The target was the No apical meristem-associated C-terminal domain-containing protein from Panicoideae.

Target sequence, possibly a single domain: MVKGSSRMDKQKTGHARNSKSTVTMTVLQHFLFISTVLQPLMEEEAELKKQIEATKLRGEELKAQEKNIDPIFLRVMNGDFEGIGLEELKKCHAMLVEMKSMIDDRLK

Starting minibinder: SSEKEKMIKKYFKSLIEIAELEIEAEENGDEEILEKARSAKRELNSSEEGKISAEYLKEFANKYAN

Folding the sequences together gives this model.
């Protein structure tokens, strides 16, 4: 086959490789399978994994809200700093200090 | 157990120091130091010891709210 390329100026088109028709069709069949079947399935799997992780994090946040844990604390502990400003940092720090004191007492 | 306890205490100490640095950087508008502190937190949490300690912290926080 062919390649088909390109950049710009030429797309394509007709390339006839002749007695190579079996090889050319096999290459085209693999390309179509990868492009139309495998790649979409792989993208769907990646999206589902992303949704699973987001759902897990949300479940942790809802459980924490039921127990009066600030969900911002869990996000910061998981490395999610988007939308975390000074007030949220101070809350997280105060909670960390208090919990360290309780853990220090328990782990003596 | 004693080694796990030392690991958890060290992790908490590091988190608190990083949080204090984040607060100071945010108060001063020092974006470079803020990013260094957040990078340090991500590095701390990426280690196996950090992952184990972070899991302990989340479980303890759930009990703390009760």
């Amino acid at each position: 086959m062919v390649k088909g390329s390109s950049r710009m100026d030429k797309q394509k088109t007709g390339h006839a490789r002749n007695s190579k028709s079996t090889v050319t069709m096999t290459v085209l069949q693999h390309f179509l399978f990868i492009s139309t079947v495998l790649q979409p399935l792989m993208e769907e799997e990646a999206e589902l994994k992303k949704q699973i992780e987001a759902t897990k994090l949300r479940g942790e946040e809802l459980k924490a809200q039921e127990k009066n844990i600030d969900p911002i604390f869990l996000r910061v502990m998981n490395g999610d700093f988007e939308g975390i400003g000074l007030e949220e940092l101070k809350k997280c720090h105060a909670m960390l200090v208090e919990m360290k004191s309780m853990i220090d007492d328990r782990l003596k | 157990s004693s080694e796990k306890e030392k690991m958890i205490k060290k992790y908490f100490k590091s988190l608190i120091e990083i949080a204090e640095l984040e607060i100071e950087a945010e108060e001063n508008g020092d974006e470079e130091i803020l990013e260094k502190a957040r990078s340090a937190k991500r590095e701390l949490n990426s280690s196996e010891e950090g992952k184990i300690s972070a899991e302990y912290l989340k479980e303890f926080a759930n009990k703390y709210a009760n």

All structures and binding effects described here came from computation, not from measurement.

The first round made F12R/E20K/E26D in the binder's first helix. The starting design, which served as the current lead until a variant outranked it, had no reliable placement on the target, so its residues had no assignable contacts. The variant was expected to be a weaker binder and was set aside. Its placement was also uncertain, and the loss of an aromatic ring could not be separated from the shift toward positive charge.

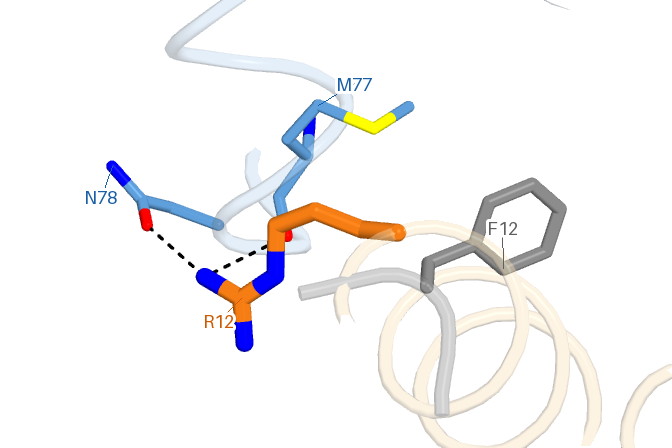
F12R with target Met77 and Asn78, the old binder overlaid on the new pose (old side chain gray, new one orange, target residues blue). Each close-up shows one of several predicted models, with close polar atoms joined by dashes; some don't hold up in repeat predictions, and the text doesn't count them.

Round 2 trimmed one carbon from a first-helix side chain with I16V. Predicted binding stayed about the same, and Ile16 was retained. No dependable pose emerged, but valine preserved the branched, nonpolar character of the position, which may explain the tolerance.

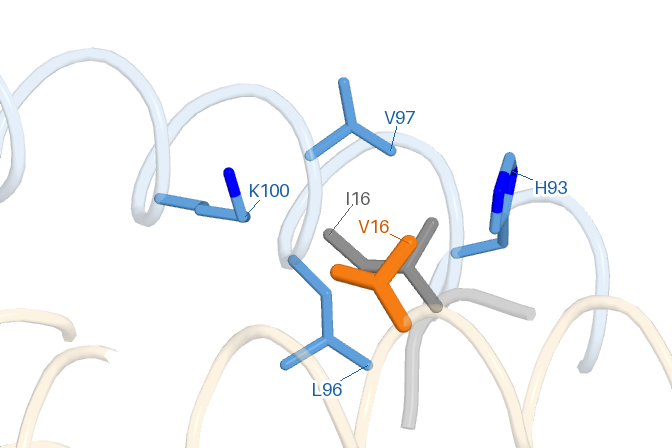
I16V with target His93, Leu96, Val97 and Lys100.

In round 3, F12Y added a hydroxyl to the ring of binder Phe12. This variant was expected to be neither a stronger nor a weaker binder than the current lead. Its contacts remained unresolved, though keeping the ring plausibly made the substitution a mild one.

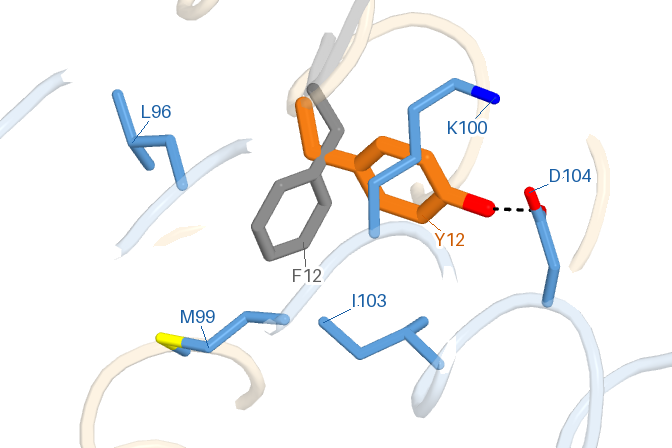
F12Y with target Leu96, Met99, Lys100, Ile103 and Asp104.

Round 4 tested F12R alone, replacing the same ring with a flexible, positively charged side chain. The expectation was a weaker binder, again without a trustworthy pose. Since tyrosine had been tolerated, position 12 seemed to prefer a largely nonpolar residue to arginine, which may also have contributed to the first round's result.

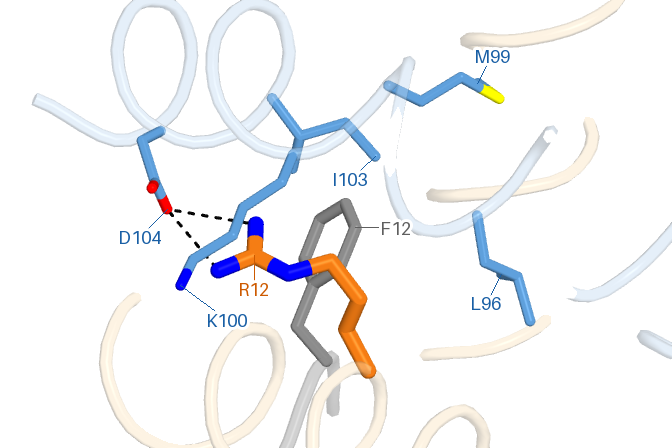
F12R with target Leu96, Met99, Lys100, Ile103 and Asp104.

L15D/E20D/I23E, in round 5, turned two hydrophobic residues of the binder's first helix into acids and shortened an existing acid. The variant was expected to bind about as well as the current lead. With neither design placed securely, this was poor evidence that the hydrophobic residues were dispensable.

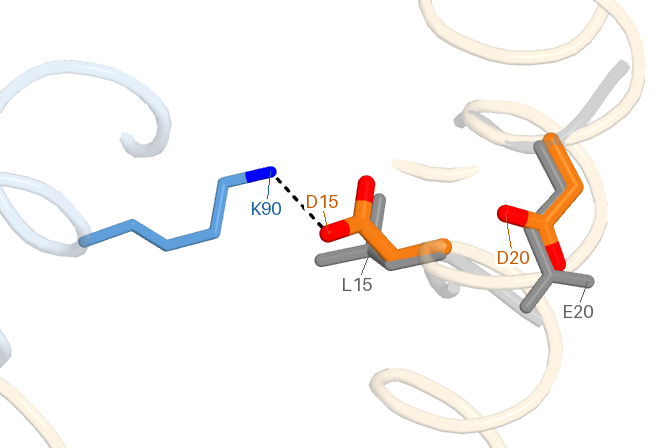
L15D and E20D with target Lys90, the old binder overlaid on the new pose.

Round 6 exchanged a long, positive side chain in the first helix for a short, polar one through K9T. The binding prediction was essentially unchanged. There were no credible contacts to show what either residue contributed.

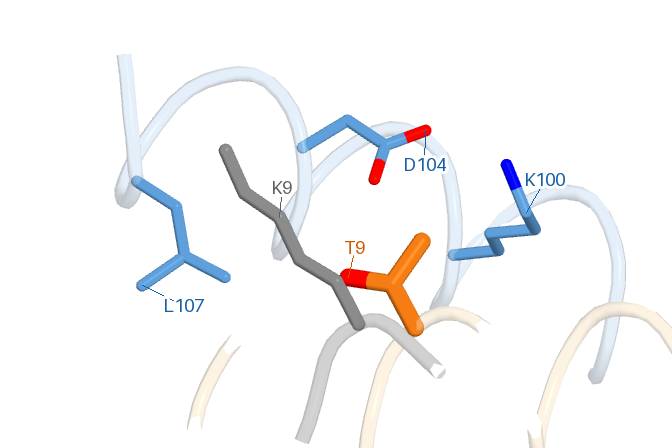
K9T with target Lys100, Asp104 and Leu107.

Round 7 combined L15W/I23F/N66D, putting two aromatic rings on the first helix and an acid at the binder's last position. A weaker binder was expected. The rings may have been too bulky, but the pose was unsettled and no single substitution could be blamed.

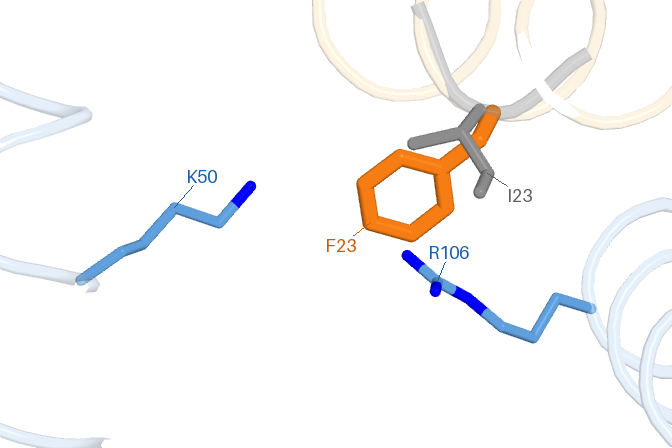
I23F with target Lys50 and Arg106, the old binder overlaid on the new pose.

Binder Lys9 was replaced again in round 8, with the nonpolar substitution K9V. The variant was expected to be a comparable binder, and it too lacked a clear pose. Together, threonine and valine suggested that this charge mattered little in the starting design.

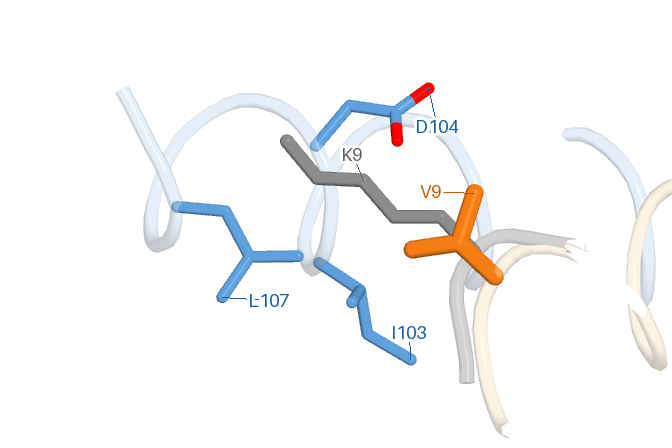
K9V with target Ile103, Asp104 and Leu107.

In round 9, E27D shortened an acidic side chain near the end of the first helix. Expected binding remained level with that of the current lead. No partner could be assigned, although conserving the negative charge may have limited the effect.

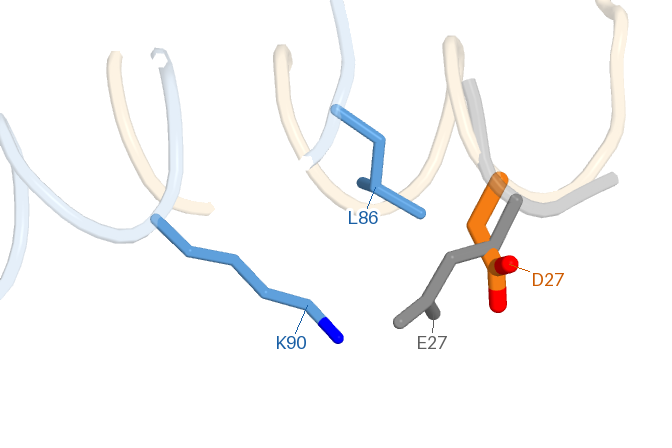
E27D with target Leu86 and Lys90.

Round 10 introduced E20L/I23T/F60G, which removed a charge and added a hydroxyl in the first helix while deleting a ring from the third. This combination was expected to make a weaker binder. Its contacts were unknown. Glycine tends to destabilize helices and offers no side chain for packing, but either of the other substitutions could have shared the cost.

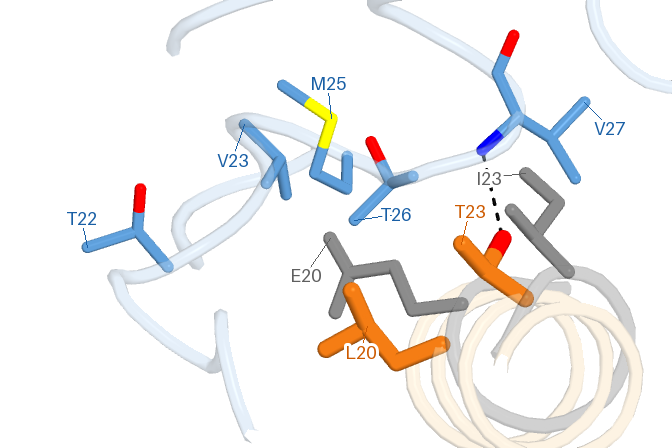
I23T and E20L with target Thr22, Val23, Met25, Thr26 and Val27, the old binder overlaid on the new pose.

F12W/E20H/I23L followed in round 11, enlarging a ring, replacing an acid with an imidazole and moving a side-chain branch, all in the first helix. The result was a predicted weaker binder. Without a firm placement, there were no contacts to explain the decline.

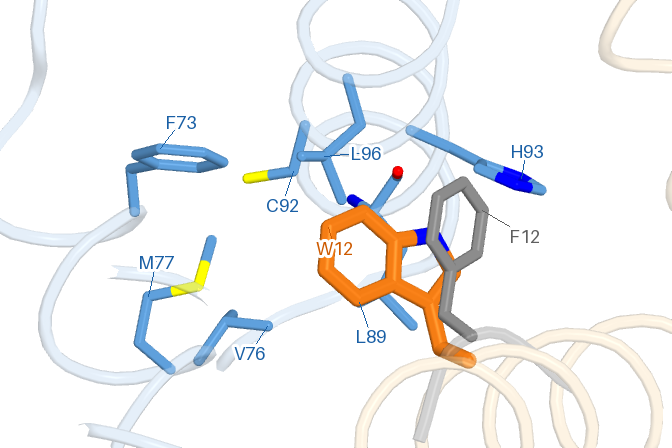
F12W with target residues including Phe73, Met77, His93 and Leu96, the old binder overlaid on the new pose.

Round 12 made K58H in the third helix, giving a shorter and mostly uncharged side chain. No appreciable change in binding was expected. The pose stayed uncertain, leaving the role of binder Lys58 open.

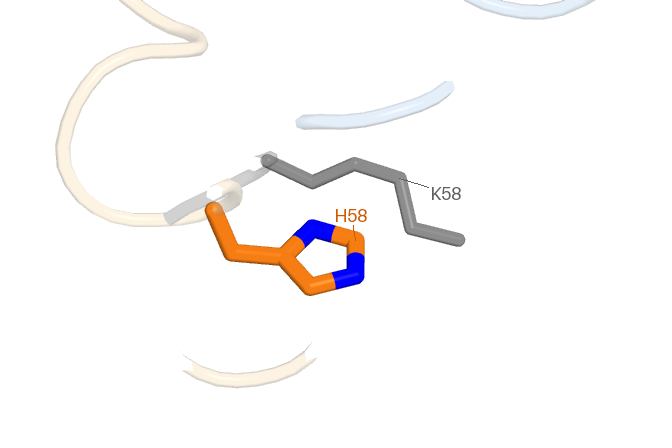
K58H, the old binder overlaid on the new pose, with no target residue near enough to draw.

In round 13, I23W alone placed the largest aromatic side chain on the first helix. The variant was expected to be a weaker binder and had no reliable pose. Crowding was one possible reason, consistent with the earlier phenylalanine variant, though the glutamate, threonine and leucine variants also carried other substitutions and could not define an ideal size.

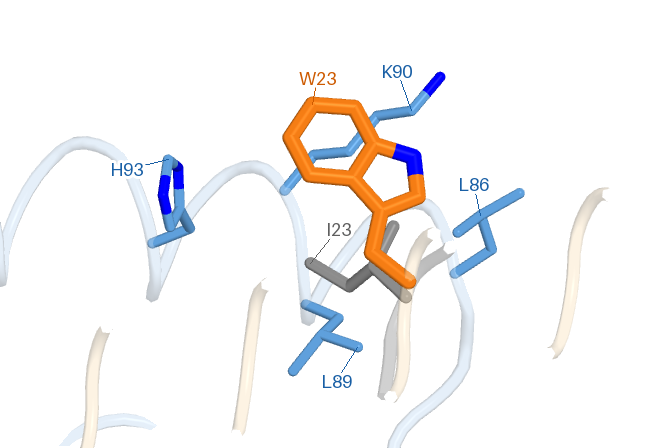
I23W with target Leu86, Leu89, Lys90 and His93, the old binder overlaid on the new pose.

Round 14 removed positive charges from the second and third helices with R38V/K41Y/K58Q. The prediction was for a weaker binder, so the starting design remained the current lead. Contacts offered no explanation, and valine's modest helix propensity and tyrosine's bulk were only candidate causes.

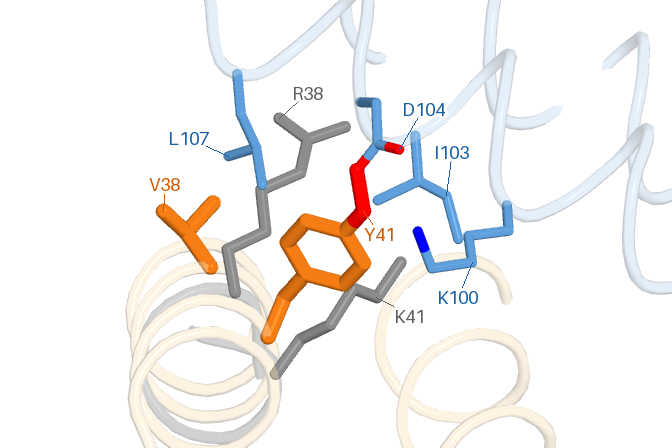
K41Y and R38V with target Lys100, Ile103, Asp104 and Leu107, the old binder overlaid on the new pose.

N62Q, in round 15, lengthened an amide side chain in the third helix. This was expected to give a binder of similar strength. Its placement was still doubtful, but the two amides offered much the same hydrogen-bonding chemistry.

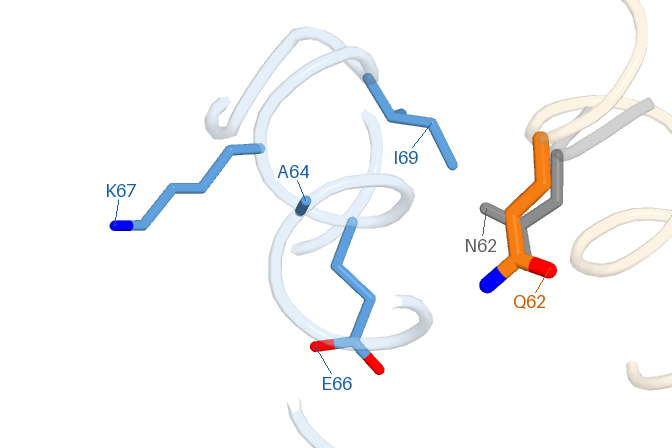
N62Q with target Ala64, Glu66, Lys67 and Ile69.

Round 16 made K41A, reducing a second-helix lysine with no assignable partner to a methyl side chain. The variant was expected to be a far stronger binder and became the current lead. It adopted a well-defined pose in which binder Ala41 rested against target Phe81. A long, charged side chain had probably obstructed the approach to this ring, whereas alanine offered a compact nonpolar surface and suited the helix. Tyrosine in round 14 had also removed the charge, but its size or the accompanying substitutions may have cancelled any benefit.

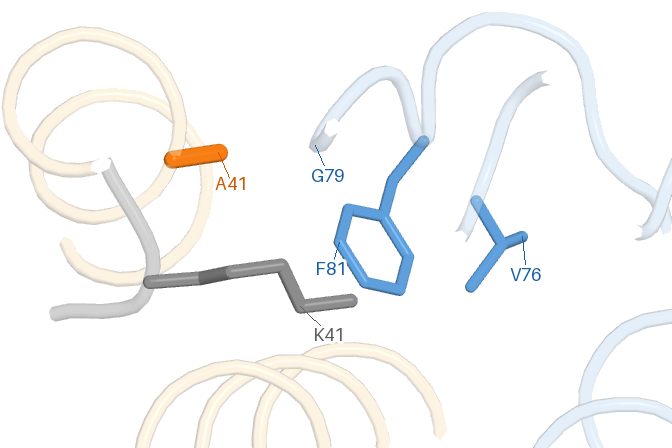
K41A with target Val76, Gly79 and Phe81.

Round 17 applied A41V/Y56L/A61V to this new lead. Binder Ala41 had lain against target Phe81, while in the third helix Tyr56 had only grazed target Ile103 and Leu107, and Ala61 had met target Met77 and Met99. The variant was expected to be about as strong a binder and was not carried forward.

Val41 still touched target Phe81, Leu56 had no persistent partner, and Val61 reached target Phe73 as well as both methionines. Elsewhere, binder Asn45 gained a hydrogen bond to the backbone of target Gly79, but binder Leu15, Ala19 and Arg38 lost their packing against target Met77, Phe81 and Glu82, respectively. The substitutions may have shifted the helices enough to trade one set of contacts for another.

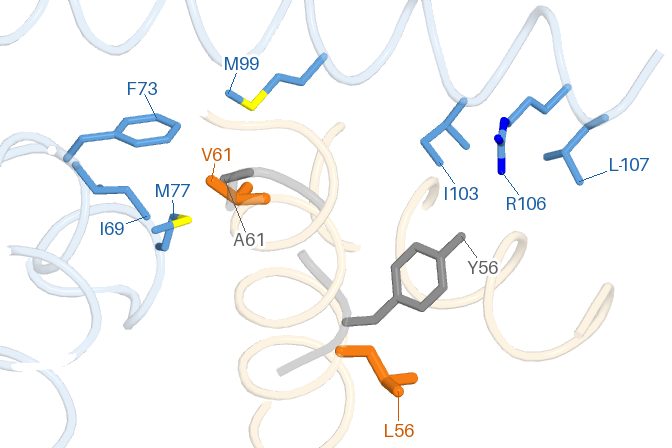
A61V and Y56L with target Ile69, Phe73, Met77, Met99, Ile103, Arg106 and Leu107.

Round 18 added F12L/K63E/A65L to the K41A lead. Binder Phe12 had nestled among target Leu96, Met99, Lys100 and Ile103. Lys63, in the third helix, had sat near the like charge of target Arg106, and Ala65, in the terminal loop, had merely brushed target Lys67 and Ile69. A much stronger binder was expected, and all three substitutions were kept.

Leu12 retained the old ring's partners except target Ile103, which binder Ile8 now contacted. Glu63 formed a salt bridge with target Arg106, and binder Glu5 gained both packing and a salt bridge with that same arginine. Leu65 settled against target Phe73 and Met99. Turning repulsion into attraction and covering more hydrophobic surface were both plausible reasons, but none of the substitutions was tested alone.

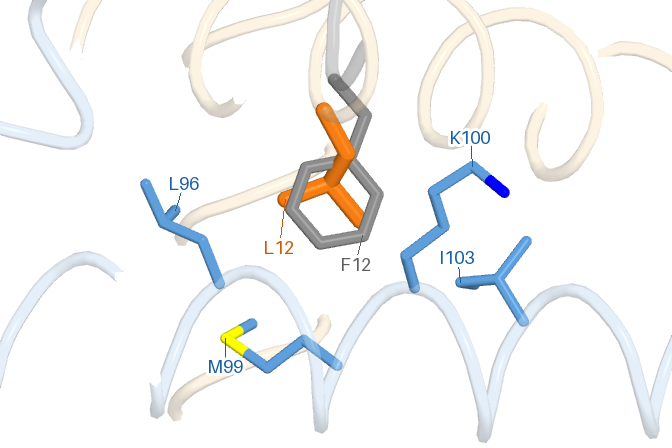
F12L with target Leu96, Met99, Lys100 and Ile103.

The best design of the series carried F12L/K41A/K63E/A65L. It had a confidently modelled interface and was expected to be a far stronger binder than the start.

Final sequence: SSEKEKMIKKYLKSLIEIAELEIEAEENGDEEILEKARSAARELNSSEEGKISAEYLKEFANEYLN

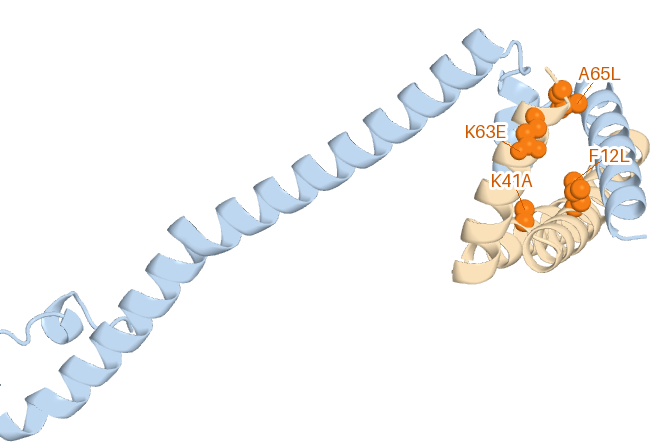
The final complex, with the target pale blue, the binder pale orange and the side chains that differ from the start as orange spheres.

Overall, the predictions favored nonpolar side chains across the target's hydrophobic helical surface. On the binder's first helix, Leu12, Leu15 and Ile16 gathered around target Leu96, Ile18 and Ala19 met target Phe81, and Ile23 lay against target Leu86, Leu89, Lys90 and His93. From the third helix and terminal loop, Leu57, Phe60, Ala61 and Leu65 together covered target Phe73, Met77, Met99, Met102 and Ile103.

Around this core, the favored design matched the target's charges, with binder Glu5 and Glu63 paired with target Arg106, binder Lys9 with target Asp104, and binder Glu27 with target Lys90. Hydrogen bonds joined binder Glu20 to target His93, and binder Asn45 and Lys58 to target Asn78. Neutral results in the poorly placed starting design said little about the worth of such contacts.

The clearest single preference was for a small nonpolar residue at binder position 41, although Ala41 was no longer among the final contacts, suggesting that its main service was to leave room. The predictions argued against lysine there, arginine at position 12 and tryptophan at position 23. They favored, as a set, leucines at positions 12 and 65 and an acid in place of the positive charge facing target Arg106.